Mutations in a minibinder against acyl carrier protein

The target is acyl carrier protein from Pseudomonadota.

Target sequence: MDTADIEAKVIQFIATKVENLDISTISRASKFDELGLDSMDTIQLLFDAEDNFGINFDSEEAKSFTTVGDIIAYIEKHQSPEPHKGPDASGMASDQEGT

Starting binder sequence: SPFEGLSPAERRRLIRELRLRLRELREAIRELERKIRELERRIAGGEGDLEELERELAKAIRAANIFAAFAEDAEERIRELRA

Computed backbone of the complex, before any changes:
Amino acid sequence: MDTADIEAKVIQFIATKVENLDISTISRASKFDELGLDSMDTIQLLFDAEDNFGINFDSEEAKSFTTVGDIIAYIEKHQSPEPHKGPDASGMASDQEGT
Amino acid sequence: SPFEGLSPAERRRLIRELRLRLRELREAIRELERKIRELERRIAGGEGDLEELERELAKAIRAANIFAAFAEDAEERIRELRA
């Protein structure tokens, strides 16, 4: 998934958490609290991202997240095609998984 | 420290912001603890879908742990700003 697709999906998740939010104003620099996300909304956003992108964050990395861009960068780092190819990746990932 | 260049007024402002965040985090943790107890009662009482309730319980516990880590970080930053 490229960066634009990740960003669009994250913006969609945010839109489900905050009523009356103009999604056209959301950018990577947008802070969660400025968008009207409280702590409960923010954690649900992170769980939505984990479920959709097949990633896991931990509390050490998540404690630094304050902007939409922070989540997107985390997803990009953990969605690298090289480390994980999806559920049936034995043919493409044999060099990665066979080591 | 990234804080060494700050004026005393800037340090006090950041401490106030971190304390407000700590208050929010602690309130969220208390809310999650109440939700956890409710989920545990429903599981014990056989109410609803057990597998779904256990998934929701696991998510609530994980969220509480994450917020505790956020609170710990904020406390550390306050200690650094006050040093």

All complexes described here are computer models, and every binding outcome is a prediction drawn from them, not a measurement.

What does Glu17→Lys do, given that Glu17, on the binder's first helix, has no lasting contact with the target? The variant is predicted to bind worse than the starting design, which is kept. It cannot be placed reliably on the target, and the contacts do not explain why reversing this charge matters.

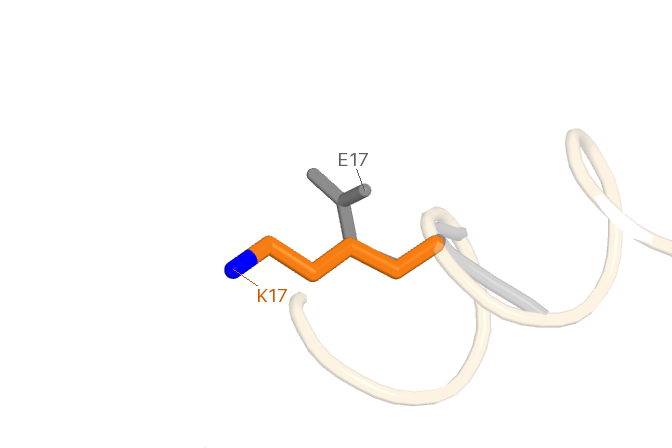
Glu17→Lys is laid onto the earlier design's pose, with the old side chain gray and the new one orange; target residues, blue in the close-ups, are too distant to be drawn here. Each close-up shows one of several predicted models, with close polar atoms joined by dashes; only those that persist from model to model count as bonds in the text.

Leu32, also on the first helix, rests against the target's Met40, so how does Leu32→Met compare? It scores about level with the starting design and is not carried forward. The methionine touches Met40 too, suggesting that either nonpolar side chain serves here.

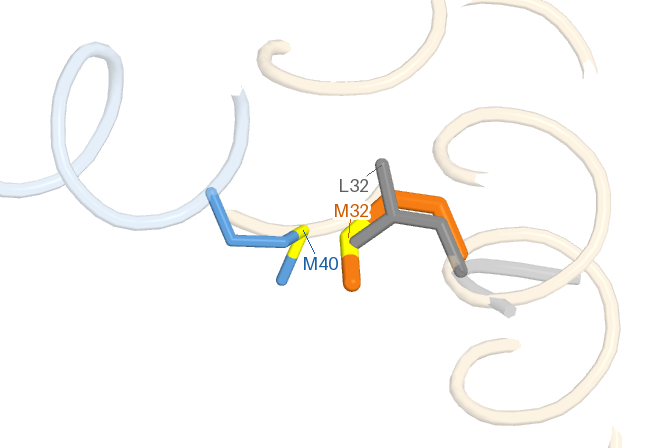
Leu32→Met is shown beside the target's Met40.

On the binder's second helix, Phe67 lies against the target's Ser39 and Ile43. What follows from Phe67→Tyr, which adds a hydroxyl to the ring? This variant is predicted to bind better and becomes the best design so far.

The binder shifts, and Tyr67 meets the target's Met40, Ile43 and Phe47. Binder Ile66 gains contact with Phe47, and binder Ala69 with the target's Ser59 and Lys63. Meanwhile, the binder's Leu32 leaves Met40, and its Lys59 and Arg62 leave Phe47. The benefit may come from this new seating as a whole, since no hydrogen bond to the target is evident for the hydroxyl.

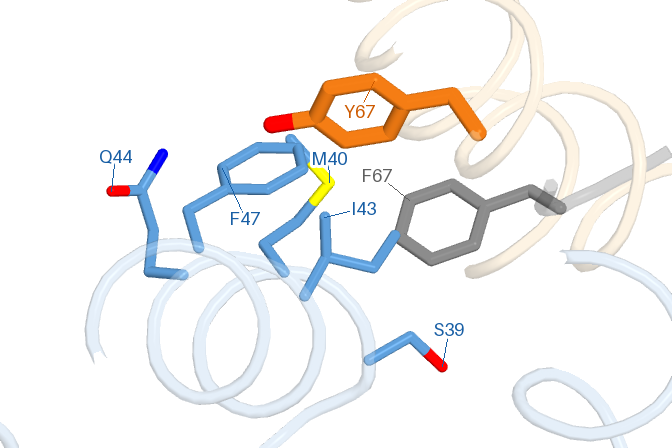
Phe67→Tyr is shown with the target's Ser39, Met40, Ile43, Gln44 and Phe47.

Leu25, on the binder's first helix, only grazes the target's Met40 and Ile43. How does Leu25→Phe fare? It scores above the best design so far and is carried forward along with Tyr67. Phe25 sits against the target's Ser39, Met40 and Ile43, so the larger ring probably fills space that leucine leaves open over this largely nonpolar patch.

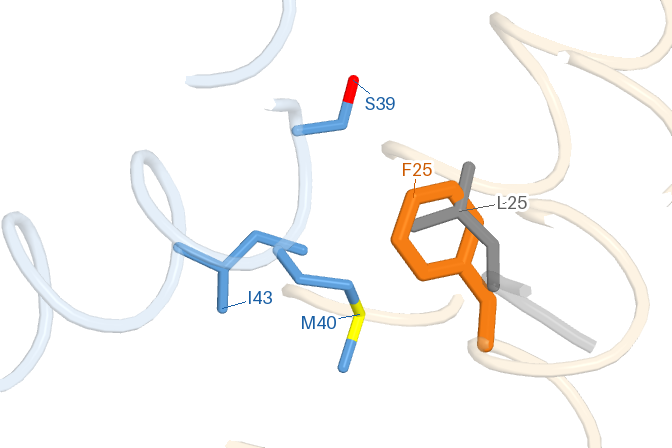
Leu25→Phe appears with the target's Ser39, Met40 and Ile43.

Arg62, on the binder's second helix, now touches the target's Asn56 and forms a hydrogen bond with it. What is the effect of Arg62→Ala? The variant is predicted to bind far worse, so Arg62 stays. No dependable model of the complex emerges, but a methyl side chain can neither reach as far as arginine nor donate a hydrogen bond, which may account for the loss.

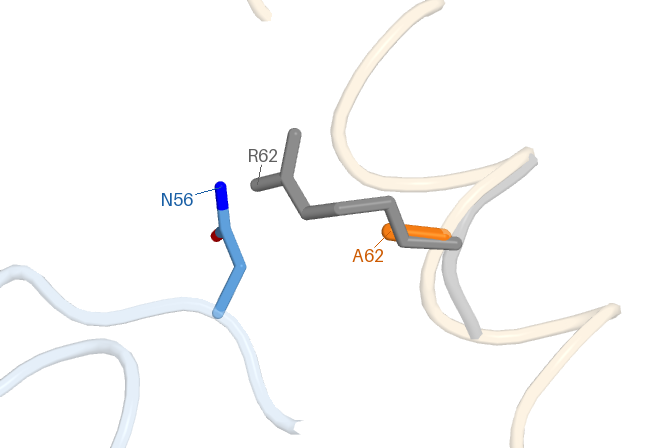
Arg62→Ala is laid onto the earlier design's pose beside the target's Asn56.

One turn along, the binder's Ile66 contacts the target's Ile43, Phe47 and Ser59. Where does Ile66→Glu rank? It scores far below the best design so far and is dropped. Its position on the target is uncertain. A likely reason for the decline is that a carboxylate would have to shed water to sit among nonpolar side chains, on a target that is already acidic.

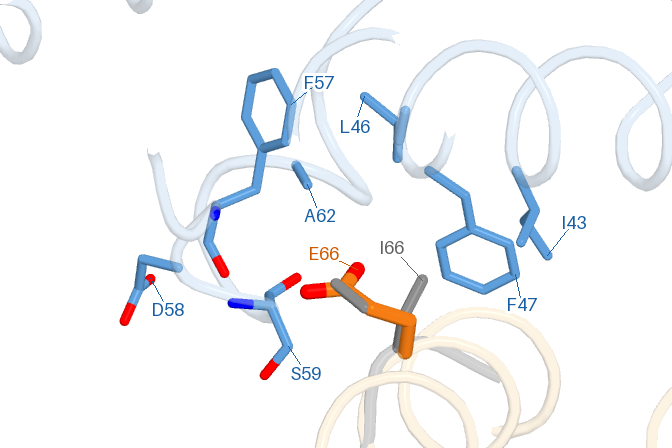
Ile66→Glu is laid onto the earlier design's pose among target residues including Ile43, Phe47 and Ser59.

Phe70, another turn along the second helix, nestles against the target's Ile43, Leu46, Ala62 and Lys63. What happens with Phe70→Ile? The mutation is predicted to be very damaging and is not kept. The modeling yields no trustworthy bound arrangement. Isoleucine remains hydrophobic, but it probably cannot span the surface that the flat ring covers.

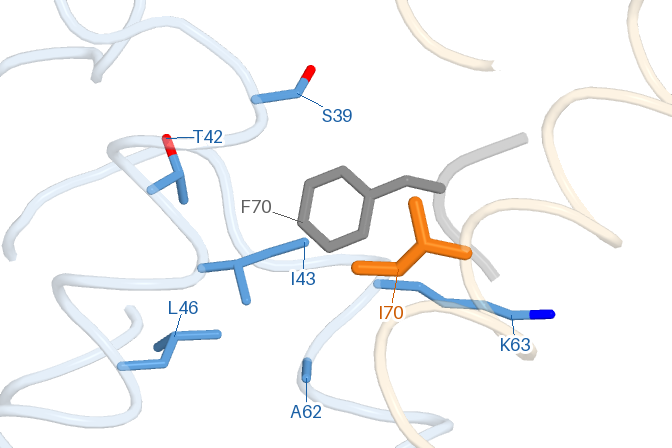
Phe70→Ile is shown with target residues including Ile43, Leu46, Ala62 and Lys63.

The binder's Ala63, on the same helix, touches the target's Phe47. How does the larger side chain of Ala63→Ile affect the design? The variant scores far below the best design so far and is set aside. Ile63 still touches Phe47, so the contacts alone do not explain the result. Possibly a side chain that branches so near the backbone fits awkwardly against the ring.

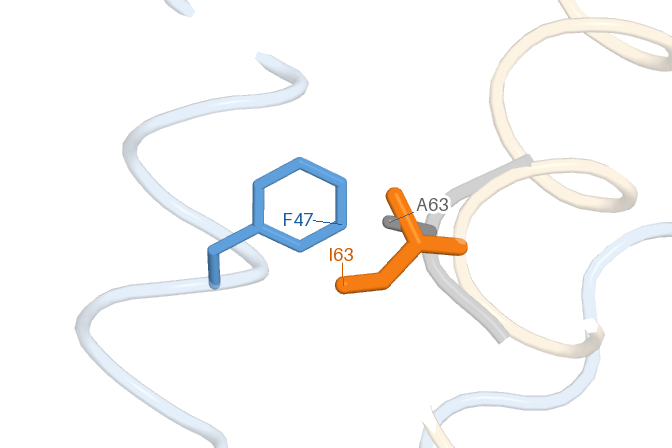
Ala63→Ile is shown next to the target's Phe47.

What about Phe70→Leu, which replaces the binder's ring against the target's Ile43, Leu46, Ala62 and Lys63? It is predicted to bind far worse, and Phe70 is retained. The variant has no convincing placement on the target. Leucine suits a helix well and branches farther out than isoleucine, so the shared problem seems to be the missing aromatic ring.

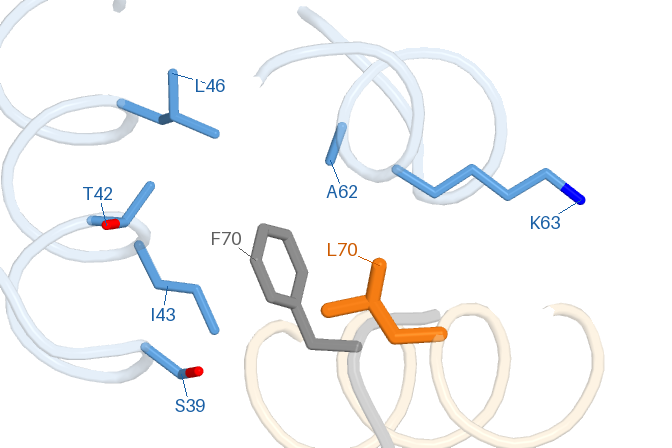
Phe70→Leu appears among the target's Ser39, Thr42, Ile43, Leu46, Ala62 and Lys63.

Lys59, on the binder's second helix, forms a salt bridge with the target's Asp51. What comes of Lys59→Ala? The mutation is predicted to be strongly damaging, so lysine stays. Ala59 makes no consistent contact with the target, which points to the lost charge pair as the likely cause.

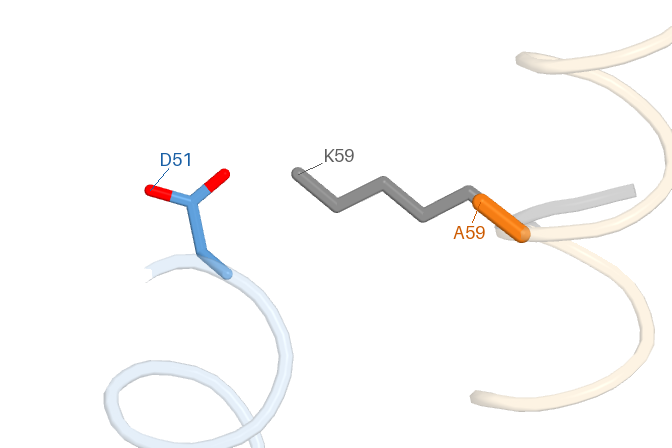
Lys59→Ala is shown with the target's Asp51.

How does Ala63→Arg fare, at the binder position where alanine meets the target's Phe47? This variant is predicted to bind far better and becomes the best design so far, adding Arg63 to Phe25 and Tyr67.

Arg63 lies against Phe47, donates a hydrogen bond to its backbone, and forms salt bridges with the target's Glu50 and Asp51. Binder Ile66 also gains the target's Phe57, Asp58 and Ala62, and binder Glu72 no longer sits near the like charge of target Glu60. In exchange, binder Ala69 loses target Ser59, and binder Phe70 loses target Leu46. Arginine's flexible stem probably slips past the ring where isoleucine fits poorly, delivering a positive charge to the acidic residues beyond.

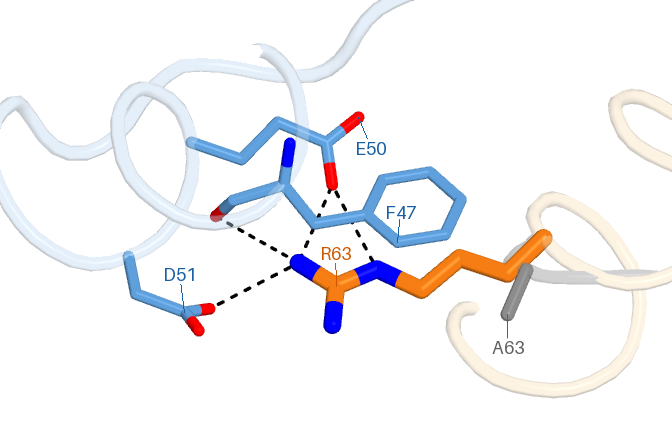
Ala63→Arg is shown with the target's Phe47, Glu50 and Asp51.

The binder's Phe70 now touches the target's Ser39, Ile43, Ala62 and Lys63. What does Phe70→Asp do? It scores far below the best design so far and is discarded. Asp70 keeps only the Ile43 contact. Binder Ile66 loses Ile43, and binder Arg21 loses its packing and salt bridge with the target's Asp38. A short, charged side chain appears to be a poor substitute for a broad nonpolar one, with effects extending to the first helix.

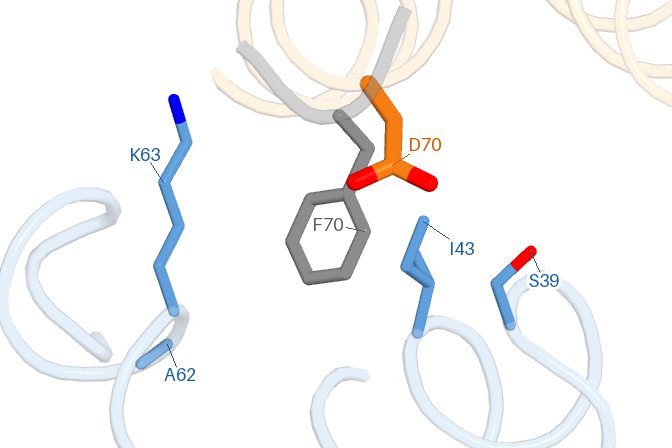
Phe70→Asp appears with the target's Ser39, Ile43, Ala62 and Lys63.

With the binder's Arg63 engaging the target's Phe47, Glu50 and Asp51, what is the outcome of Arg63→Pro? The variant is predicted to bind far worse, and Arg63 remains. No reliable bound structure is obtained. Proline cannot make arginine's salt bridges and lacks the backbone amide hydrogen that a helix relies on, so both lost contacts and a distorted helix may contribute.

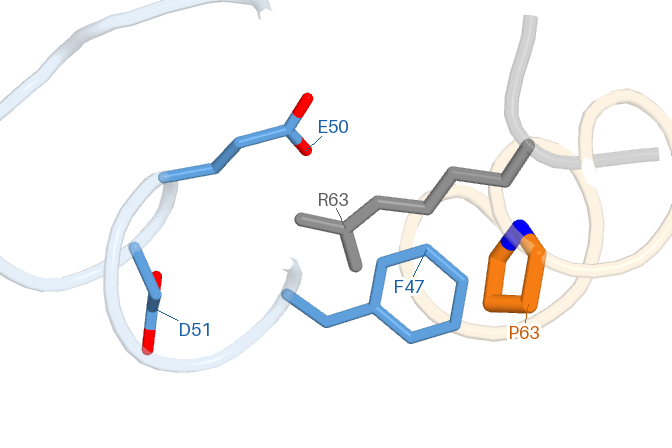
Arg63→Pro is shown beside the target's Phe47, Glu50 and Asp51.

The binder's Ile66 is now surrounded by the target's Ile43, Phe47, Phe57, Asp58, Ser59 and Ala62. How does Ile66→Ala compare? It scores below the best design so far and is not adopted. Ala66 reaches only Phe47, while binder Phe25 loses Ile43 and binder Phe70 loses the target's Ser39. Alanine probably leaves this site underfilled, and together with the glutamate variant it suggests a need for nonpolar bulk.

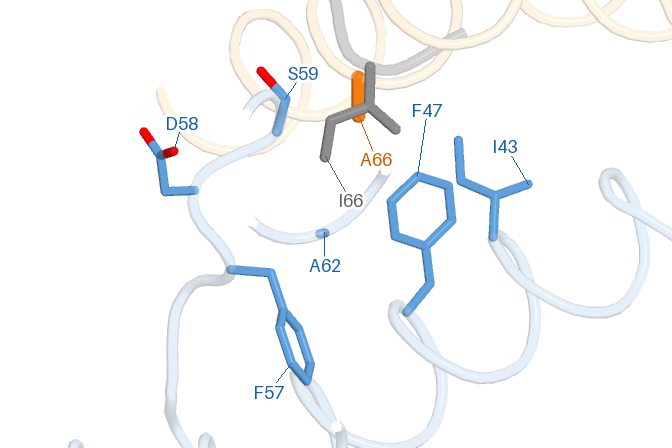
Ile66→Ala is shown among the target's Ile43, Phe47, Phe57, Asp58, Ser59 and Ala62.

What does Phe70→Ile do in a binder carrying Arg63, where the ring contacts the target's Ser39, Ile43, Ala62 and Lys63? Once again the mutation is predicted to be very damaging and is dropped. Ile70 touches Ile43 and Lys63 but misses Ser39 and Ala62, and binder Phe25 loses Ile43. The salt bridges of Arg63 apparently do not make the ring dispensable.

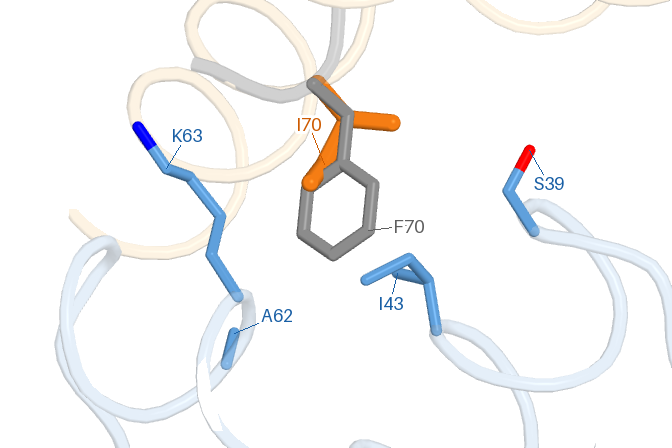
Phe70→Ile is shown with the target's Ser39, Ile43, Ala62 and Lys63.

The binder's Tyr67 lies across the target's Met40, Ile43 and Phe47, so where does Tyr67→Met rank? The variant is predicted to bind worse, and tyrosine stays. Met67 touches the same residues, but binder Ile66 loses Ile43 and binder Phe70 loses the target's Ser39. Tyrosine may seat its neighbors better than a flexible chain does, though a ring alone seems not to be the whole story, since phenylalanine also scores below it.

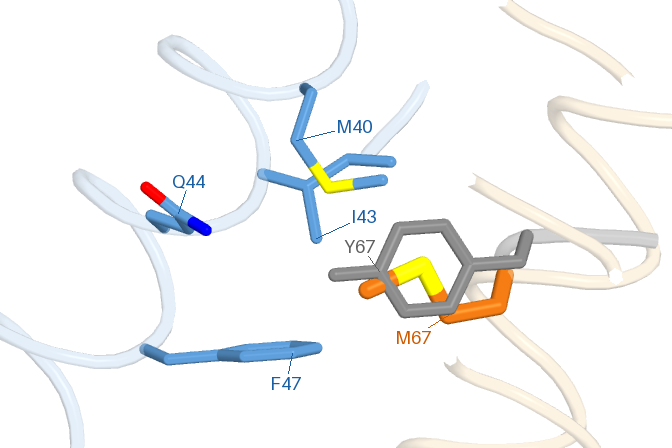
Tyr67→Met appears with the target's Met40, Ile43, Gln44 and Phe47.

Arg21, on the binder's first helix, leans on the target's Asp38 and forms a salt bridge with it. What is the effect of Arg21→Leu? The mutation is predicted to be tolerated, scoring about the same as the best design so far, which keeps Arg21. Leu21 still touches Asp38 without pairing with its charge. This salt bridge therefore seems to add little, or leucine's packing makes up for it.

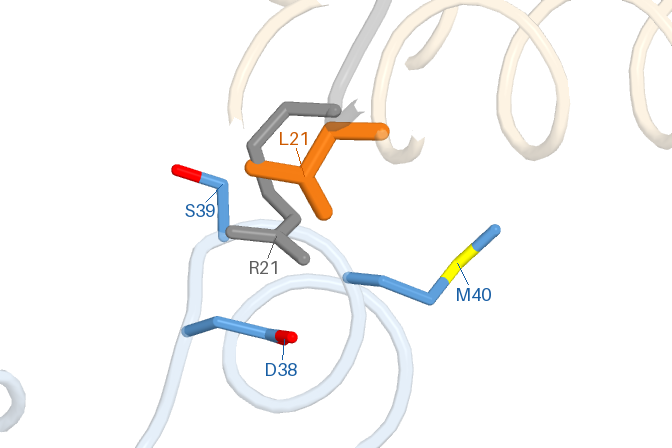
Arg21→Leu is shown with the target's Asp38, Ser39 and Met40.

The best design overall carries Leu25→Phe, Ala63→Arg and Phe67→Tyr. It is predicted to bind far better than the starting design, and its interface is modeled with confidence.

Final binder sequence: SPFEGLSPAERRRLIRELRLRLREFREAIRELERKIRELERRIAGGEGDLEELERELAKAIRRANIYAAFAEDAEERIRELRA

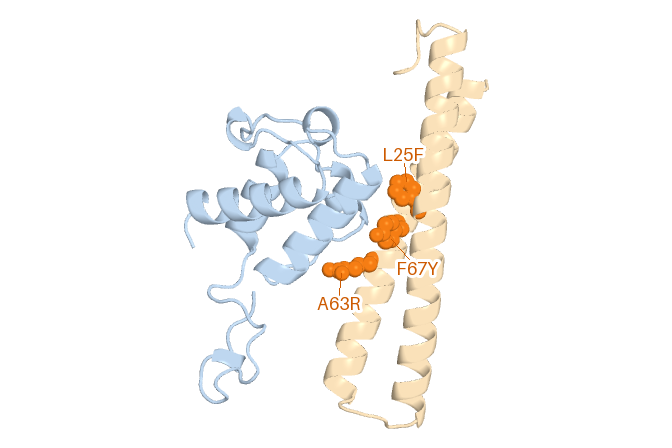
The whole final complex is shown with the target pale blue, the binder pale orange and the side chains that differ from the start as orange spheres.

The predictions favor a binder that covers the target's nonpolar surface around Met40, Ile43, Phe47 and Ala62 with large, well-fitted side chains. The second helix does most of this, with nonpolar bulk at Ile66, tyrosine in preference to phenylalanine or methionine at position 67, and an aromatic ring at Phe70. Phe25 adds another ring from the first helix.

Beside that patch, the predictions favor long, positively charged side chains. In the final model, the binder's Lys59 pairs with the target's Asp51, its Arg62 pairs with Glu50 and hydrogen bonds to Asn56 and the Phe57 backbone, and its Arg63 pairs with Glu50 and Asp51. Binder positions 21 and 32 look more forgiving, judging by the single mutation tried at each.

On the binder, the predictions argue against trimming positions 59, 62 or 66 to alanine, placing an acidic residue at 66 or 70, replacing Phe70 with leucine or isoleucine, and putting isoleucine or proline at 63. They also disfavor lysine at position 17, for reasons the contacts do not reveal.